Q: The target is a serine aminopeptidase S33 domain-containing protein from Rhodococcus, and the starting design is a 63-residue minibinder.

Target: MTVRDEPGDPPARRTAQHSRYAEYAVTVPRSGDRALVAVPRGVTASAVVYYLHGRTGDERSIEERFGLRDGLLDAGYVVAAPYLHGDLWGNRSAQDAVVALDEWVSRRWPVRQRFLIGESMGGNAAANALRLREVPWSGAVFIAPSLSLRAVWERGEHGRDTVRDAFDLSADGHDLEPKTERWDAVRHRPEDYAGVPIRVYASREDEVANIAGVTGPWVERIRGGSGSVEFVEVSGPHVSEDHFRAAEIVAFFGAIR

Starting design: NKKVKKIIFESIDELLKEKFRLLSLKDAVREEGGNEKIERIIEIMLRNVAAKEYQLFTLDVMV

In silico complex, binder last:
Amino acid sequence: MTVRDEPGDPPARRTAQHSRYAEYAVTVPRSGDRALVAVPRGVTASAVVYYLHGRTGDERSIEERFGLRDGLLDAGYVVAAPYLHGDLWGNRSAQDAVVALDEWVSRRWPVRQRFLIGESMGGNAAANALRLREVPWSGAVFIAPSLSLRAVWERGEHGRDTVRDAFDLSADGHDLEPKTERWDAVRHRPEDYAGVPIRVYASREDEVANIAGVTGPWVERIRGGSGSVEFVEVSGPHVSEDHFRAAEIVAFFGAIR
Amino acid sequence: NKKVKKIIFESIDELLKEKFRLLSLKDAVREEGGNEKIERIIEIMLRNVAAKEYQLFTLDVMV
Repeated sequence: MTVRDEPGDPPARRTAQHSRYAEYAVTVPRSGDRALVAVPRGVTASAVVYYLHGRTGDERSIEERFGLRDGLLDAGYVVAAPYLHGDLWGNRSAQDAVVALDEWVSRRWPVRQRFLIGESMGGNAAANALRLREVPWSGAVFIAPSLSLRAVWERGEHGRDTVRDAFDLSADGHDLEPKTERWDAVRHRPEDYAGVPIRVYASREDEVANIAGVTGPWVERIRGGSGSVEFVEVSGPHVSEDHFRAAEIVAFFGAIR
Repeated sequence: NKKVKKIIFESIDELLKEKFRLLSLKDAVREEGGNEKIERIIEIMLRNVAAKEYQLFTLDVMV
């Protein structure tokens, strides 16, 4: 499959030869964001999965997520992984990157369904993508999502620094709640996700993303909005291998019409 | 503990550098025609880097 850029766009660069898929490193013109787009060979690509990385991650992070990318490609999905301009917690700039990437992908492949996978920090990015509806999302998977910006601020300095920078917060964070009202997944309403099937993979052993105090209550709250919400309890610490159940995720997306 | 937090931050930074070196190595192997066995070893090394990074996030929460 050959990729043709628009006039004036920097060319997409093929990064690998592979019998089962083609892989393109892209600087997306509209946003300036980096992305890696993998396209399965031998099928008409009618669906895309956007993988939204966690803290310190990038467009390459999905490559070593325990066979998740290979499972998606084998099932016939385009896999598009944006950098999101770094650790921006799904803010306006990160969302602009997602929208620009979807425009780039949609010009090149006949995509009819669009899926999200949000890991950790990328879970807050996915929640905001669903709320904004700037892309017609068909379904979403959340993996060990970090859904409370205040909890991230209070519990660790590394996470705090990324949240402060992403939302231009004061050093003491007194302005977190007013500046992040619409960007903080735990403060979203059930109707913000209406019509989109959601599955959540999370572990009670997770010391980074609190399941009992944050993820569980969030799942119960959004369940009333519409569409299905399924919570799958897994084992291990934050983002352990048991979170990346590629066959289950493929089946979940495949059942969505 | 400020000293512990500083070491954690420095350790996260060093792991990011290691990740970029491993990705560069994977790219070099792929450009030379690829080798599934070698690429699998590099992927395992990247998984180990990610695991250590997440443990440092856990330590940052606990201290």

How does the binder sit?

A: Two helices meet the target. The first runs from the target's Glu157 and His158 past Thr56 to Arg60 and Glu63. The second lies against the target's Glu64, Phe66 and Val239 and returns toward His158. Every structure and outcome here reflects a computed view of the interface, not a laboratory measurement.

Q: What does the replacement R30M do?

A: The binder's Arg30, in helix 1, forms a salt bridge with the target's Glu23, near the like charges of Arg60 and Arg69. Methionine is strongly disfavored by the calculation and yields no reliable placement. The bridge probably outweighs the repulsion. The start remains the reference, the design to beat.

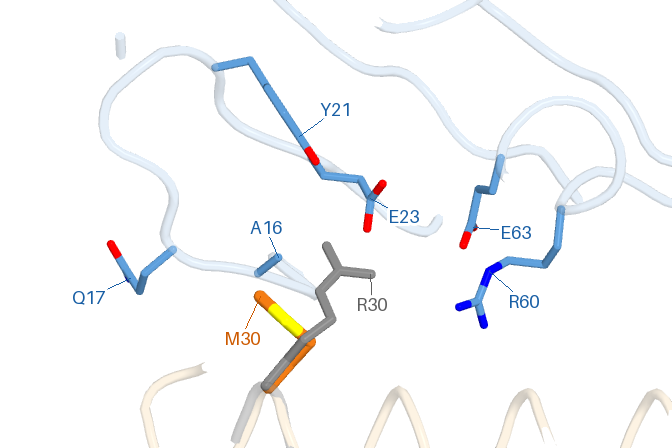
R30M overlaid on the reference pose near target Glu23 and Arg60, with the old side chain gray, the new one orange and target residues blue. In every panel, a dashed line is a polar contact in that particular model; the text follows the consensus of the predictions, so the two can differ.

Q: And L46R, in helix 2?

A: Leu46 rests against the target's Glu64. This variant is expected to be a far weaker binder, and its pose is uncertain. Arginine could in principle pair with glutamate, but leucine's packing may matter more.

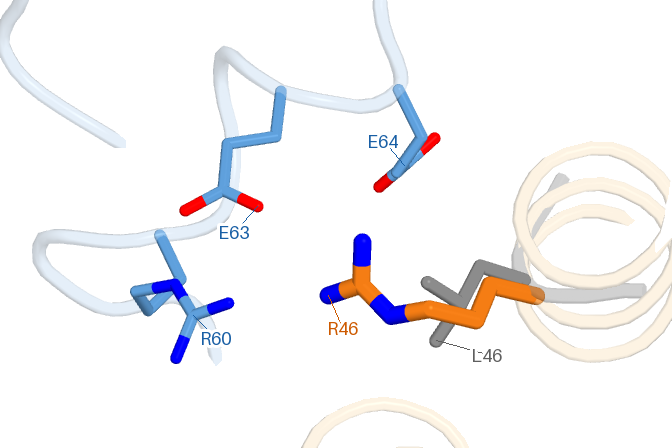
L46R overlaid on the reference pose, beside target Arg60, Glu63 and Glu64.

Q: What about F9N with Y54N?

A: Phe9, in helix 1, lies against the target's Glu157 and His158. Tyr54, in helix 2, hydrogen-bonds to the target's Arg65 and Glu119 and contacts His238 and Val239. The pair outperforms the start in silico and becomes the reference.

Asn9 only grazes its neighbors, and Asn54 keeps just Val239. Elsewhere, the binder's Glu39 gains a hydrogen bond to target Gln17, while its Glu43 and Val61 meet target Glu64 and Val208, respectively. Smaller side chains may let the helices settle better, though neither replacement can be credited alone.

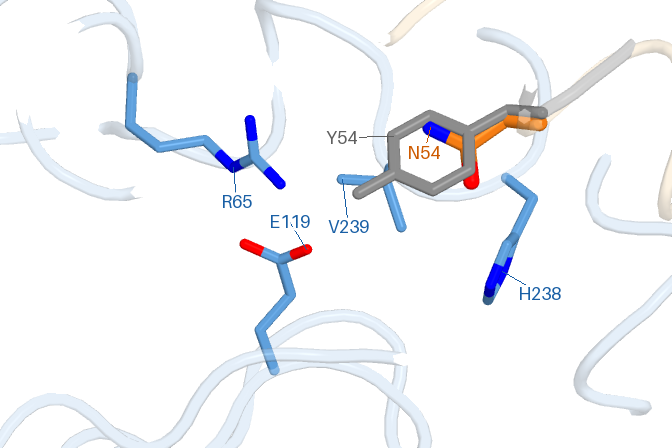
Y54N with target Arg65, Glu119, His238 and Val239.

Q: How does N9F with F57I compare?

A: Asn9 brushes the target's Glu157 and His158, while Phe57, in helix 2, covers target Arg55, Thr56 and His158. Together the replacements are predicted to destabilize the complex greatly. No dependable pose emerges, and either change could be responsible.

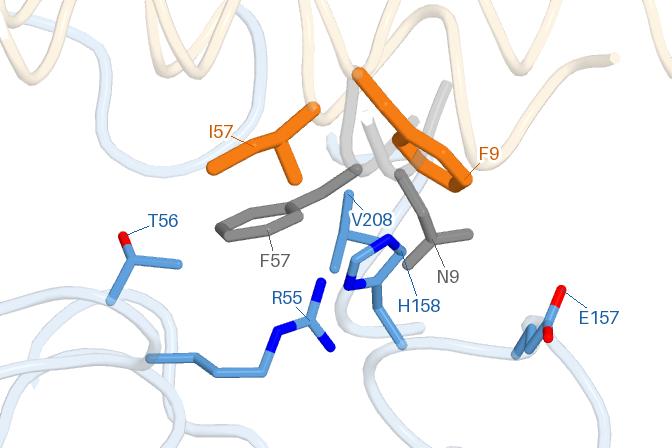
F57I and N9F with target Arg55, Thr56, Glu157, His158 and Val208.

Q: What happens with I12H?

A: Ile12, in helix 1, leans on the target's His158. Histidine underperforms badly in silico, leaving the binder's position unresolved. A polar ring may be a poor substitute for aliphatic packing here.

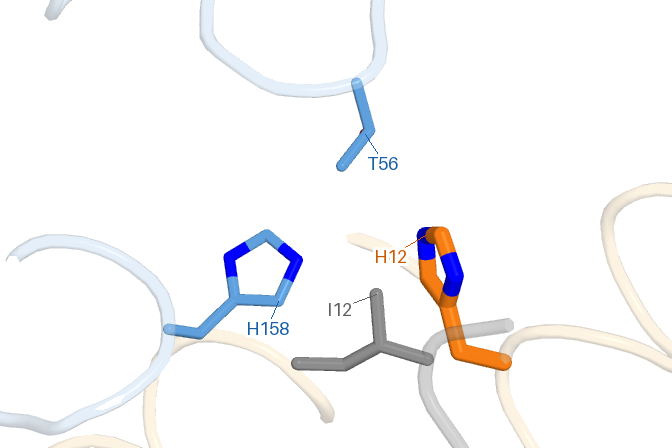
I12H beside target Thr56 and His158.

Q: And K5M with F20L, both in helix 1?

A: Lys5 lies along the target's Glu157, and Phe20 skims target Asp58. The combination is predicted to diminish binding. Met5 keeps its contact, Leu20 has no consistent partner, and the binder's Glu39 and Glu43 lose target Gln17 and Glu64. Removing a positive charge near Glu157 may contribute, but the two effects cannot be separated.

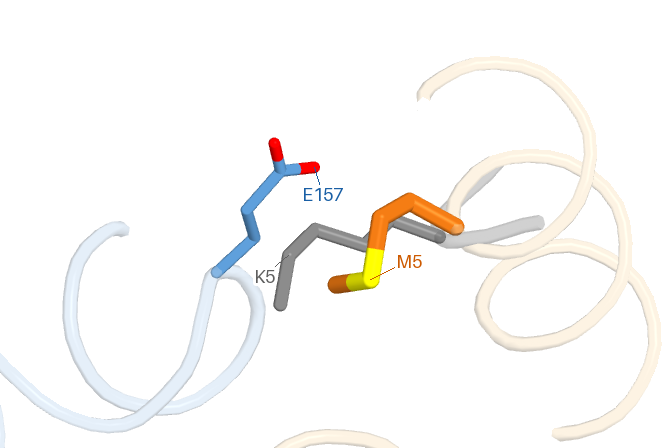
K5M beside target Glu157.

Q: How does T58F fare?

A: Thr58, in helix 2, touches the target's Glu207. The calculation heavily disfavors phenylalanine and gives no trustworthy arrangement. A large nonpolar ring may crowd this acidic loop.

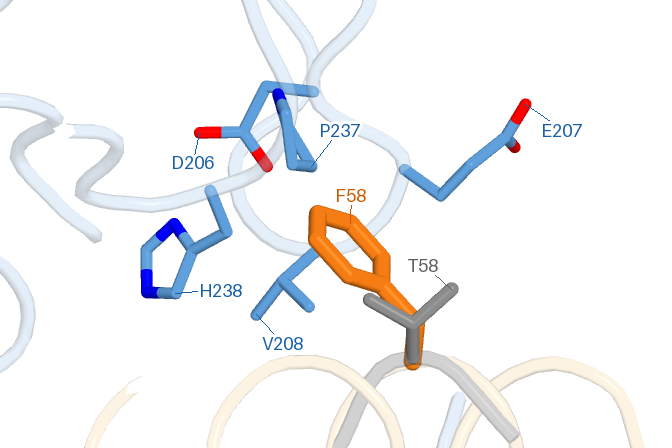
T58F overlaid on the reference pose near target Asp206, Glu207 and Val208.

Q: What about K19H?

A: Lys19, in helix 1, makes a salt bridge to the target's Asp58 and a hydrogen bond to the Thr56 backbone. A much weaker binder is expected, with no clear docking position. Histidine, shorter and mostly neutral, probably lacks both the reach and the charge.

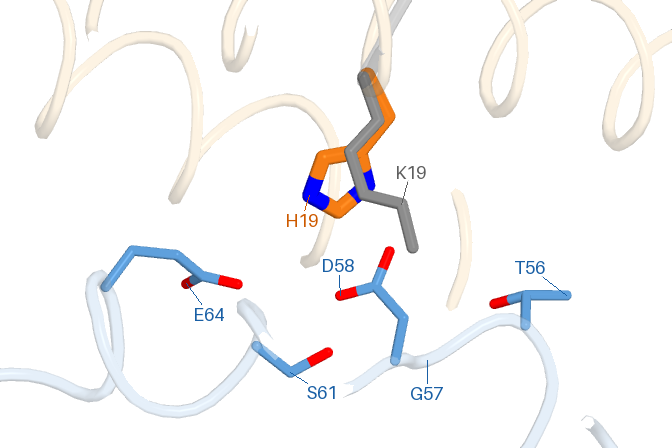
K19H overlaid on the reference pose near target Thr56, Asp58, Ser61 and Glu64.

Q: What does L46K give?

A: Leu46 still sits against the target's Glu64. Lysine is predicted to destabilize the complex severely, and the pose is again uncertain. With arginine faring similarly, a long, positive side chain seems unsuitable despite the nearby acid.

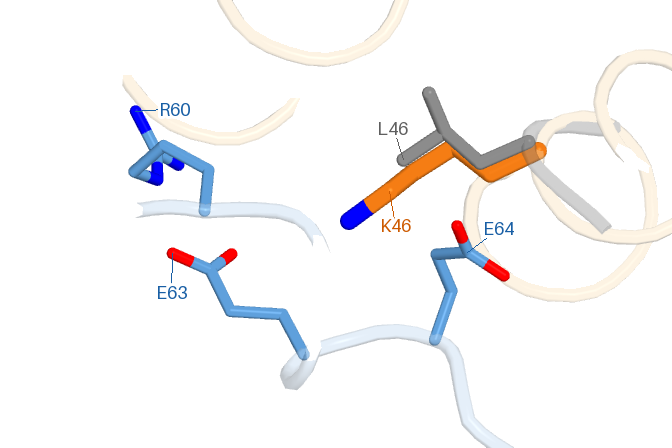
L46K overlaid on the reference pose, beside target Arg60, Glu63 and Glu64.

Q: And K6Y together with R47V?

A: Lys6, in helix 1, scarcely reaches the target's Glu157, while Arg47, in helix 2, lies across target Glu64 and Phe66. In silico, this variant underperforms by a wide margin and cannot be placed reliably. Valine may be too short or too poor a helix former, but the tyrosine could also be responsible.

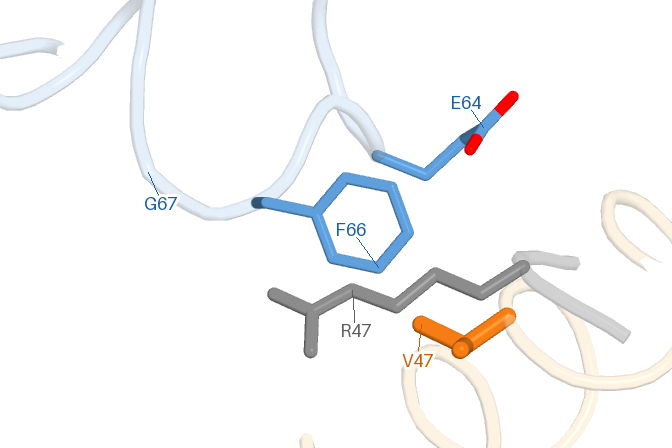
R47V overlaid on the reference pose near target Glu64, Phe66 and Gly67.

Q: What follows from D60Q?

A: Asp60, late in helix 2, contacts the target's Gly156 and Glu157 and hydrogen-bonds to the backbone of Glu157 and His158. Glutamine is predicted to diminish binding sharply, with no settled pose. It removes a like charge beside Glu157, but the short carboxylate probably fits those backbone groups better.

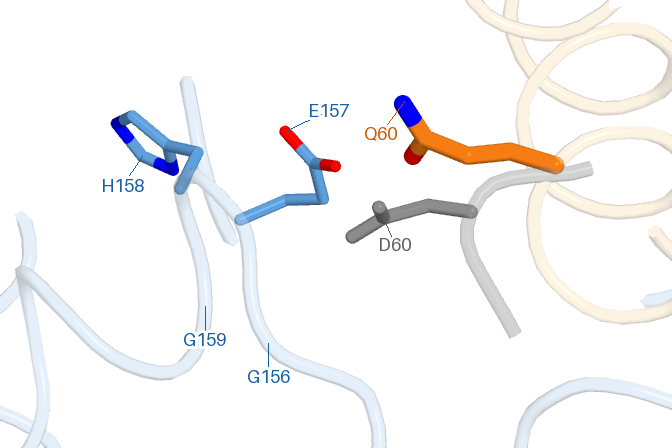
D60Q with target Gly156, Glu157, His158 and Gly159.

Q: How about E53I?

A: Glu53, in helix 2, hydrogen-bonds to the target's Thr56. Isoleucine is predicted to boost binding greatly, and joins F9N and Y54N in the reference.

Ile53 itself hardly meets Thr56. The binder's Lys19 trades its Thr56 backbone bond for a hydrogen bond to target Ser61 and a salt bridge to Glu64. Binder Glu39 and Glu43 lose target Gln17 and Glu64, and binder Lys26 nears the like-charged target Arg69. The gain may come from this reseating, or from no longer partly burying a charge.

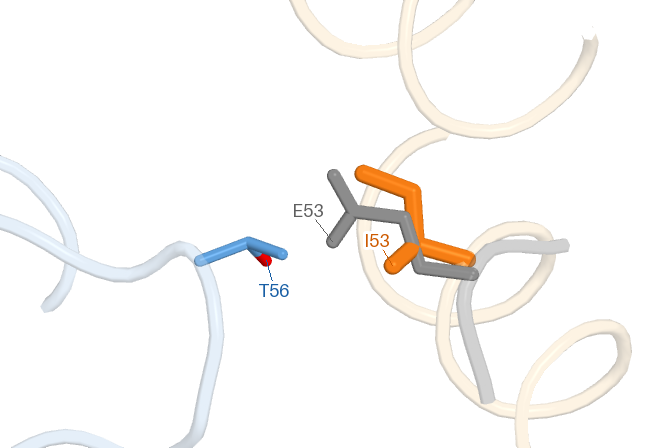
E53I beside target Thr56.

Q: What does F57I do by itself?

A: Phe57 still covers the target's Arg55, Thr56 and His158. The variant performs about equally in silico, so the reference keeps phenylalanine. Ile57 contacts target Arg55 and Val208, while the binder's Ile53 closes onto Thr56, perhaps compensating. This casts suspicion on N9F in the earlier pair, but that variant lacks Ile53, so the question stays open.

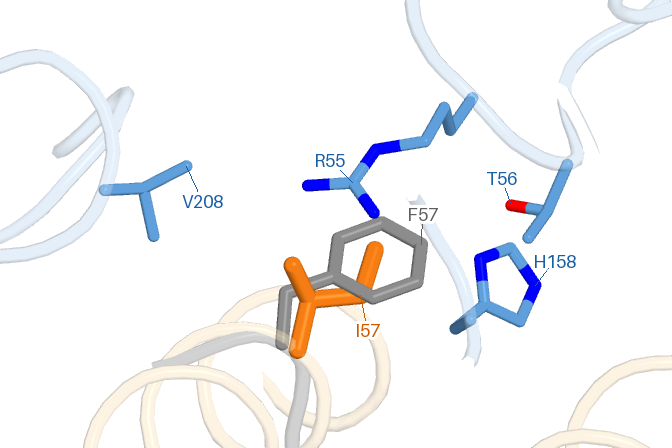
F57I with target Arg55, Thr56, His158 and Val208.

Q: And R47L?

A: In this reference, Arg47 rests on the target's Phe66 and Glu241, forming a salt bridge with the latter. Predicted binding is essentially unchanged, and arginine stays. Leucine touches both residues without the bridge, suggesting that packing matters more than charge here.

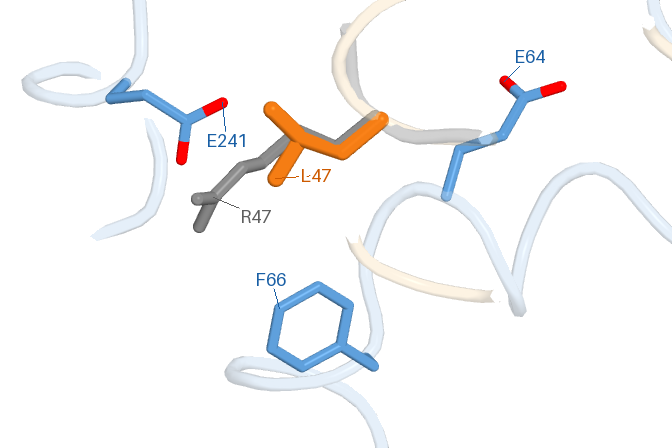
R47L with target Glu64, Phe66 and Glu241.

Q: What about N9G with D60P?

A: Asn9 now hydrogen-bonds to the target's Glu157, and Asp60 holds the backbone of target Glu157 and His158. The pair is strongly disfavored by the calculation. Gly9 has no lasting contact, and Pro60 merely grazes target Arg155. The binder's Lys19 returns from target Ser61 and Glu64 to the Thr56 backbone, while its Leu46 and Arg47 engage Glu64. Lost hydrogen bonds and less stable helices are both plausible causes, with neither replacement isolated.

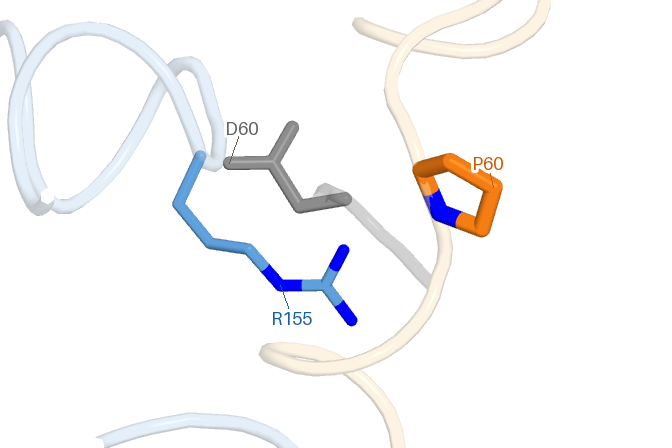
D60P near target Arg155, with the reference binder overlaid on the variant's pose.

Q: Which design comes out best overall?

A: The one carrying F9N, E53I and Y54N. It is expected to be a far stronger binder than the start, and its interface is predicted with confidence.

Its sequence: NKKVKKIINESIDELLKEKFRLLSLKDAVREEGGNEKIERIIEIMLRNVAAKINQLFTLDVMV

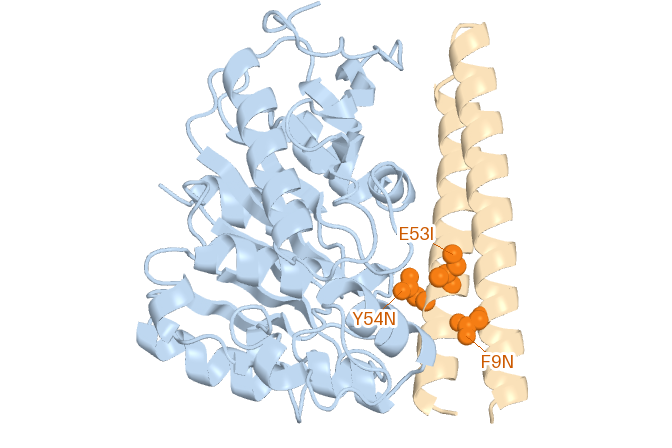
The whole final complex, with the target pale blue, the binder pale orange and the side chains changed by F9N, E53I and Y54N as orange spheres.

Q: What does this target want from a binder?

A: The predictions favor well-placed charges: a long, positive Lys19 for the target's Asp58 and Glu64, Arg30 for its Glu23, and a short, acidic Asp60 for its backbone at Glu157 and His158. The binder's Lys26 and Asp27 also bridge to target Glu63 and Arg60, though no variant tests them.

They also favor nonpolar side chains at binder positions 12 and 53, leucine at 46, and asparagines over aromatics at 9 and 54, taken together. Positions 47 and 57 appear to need mainly packing, and accept leucine and isoleucine, respectively, in the best design.

The calculation disfavors positive charge at binder position 46, a bulky ring at 58, histidine at 12 or 19, methionine at 30, and giving up Asp60.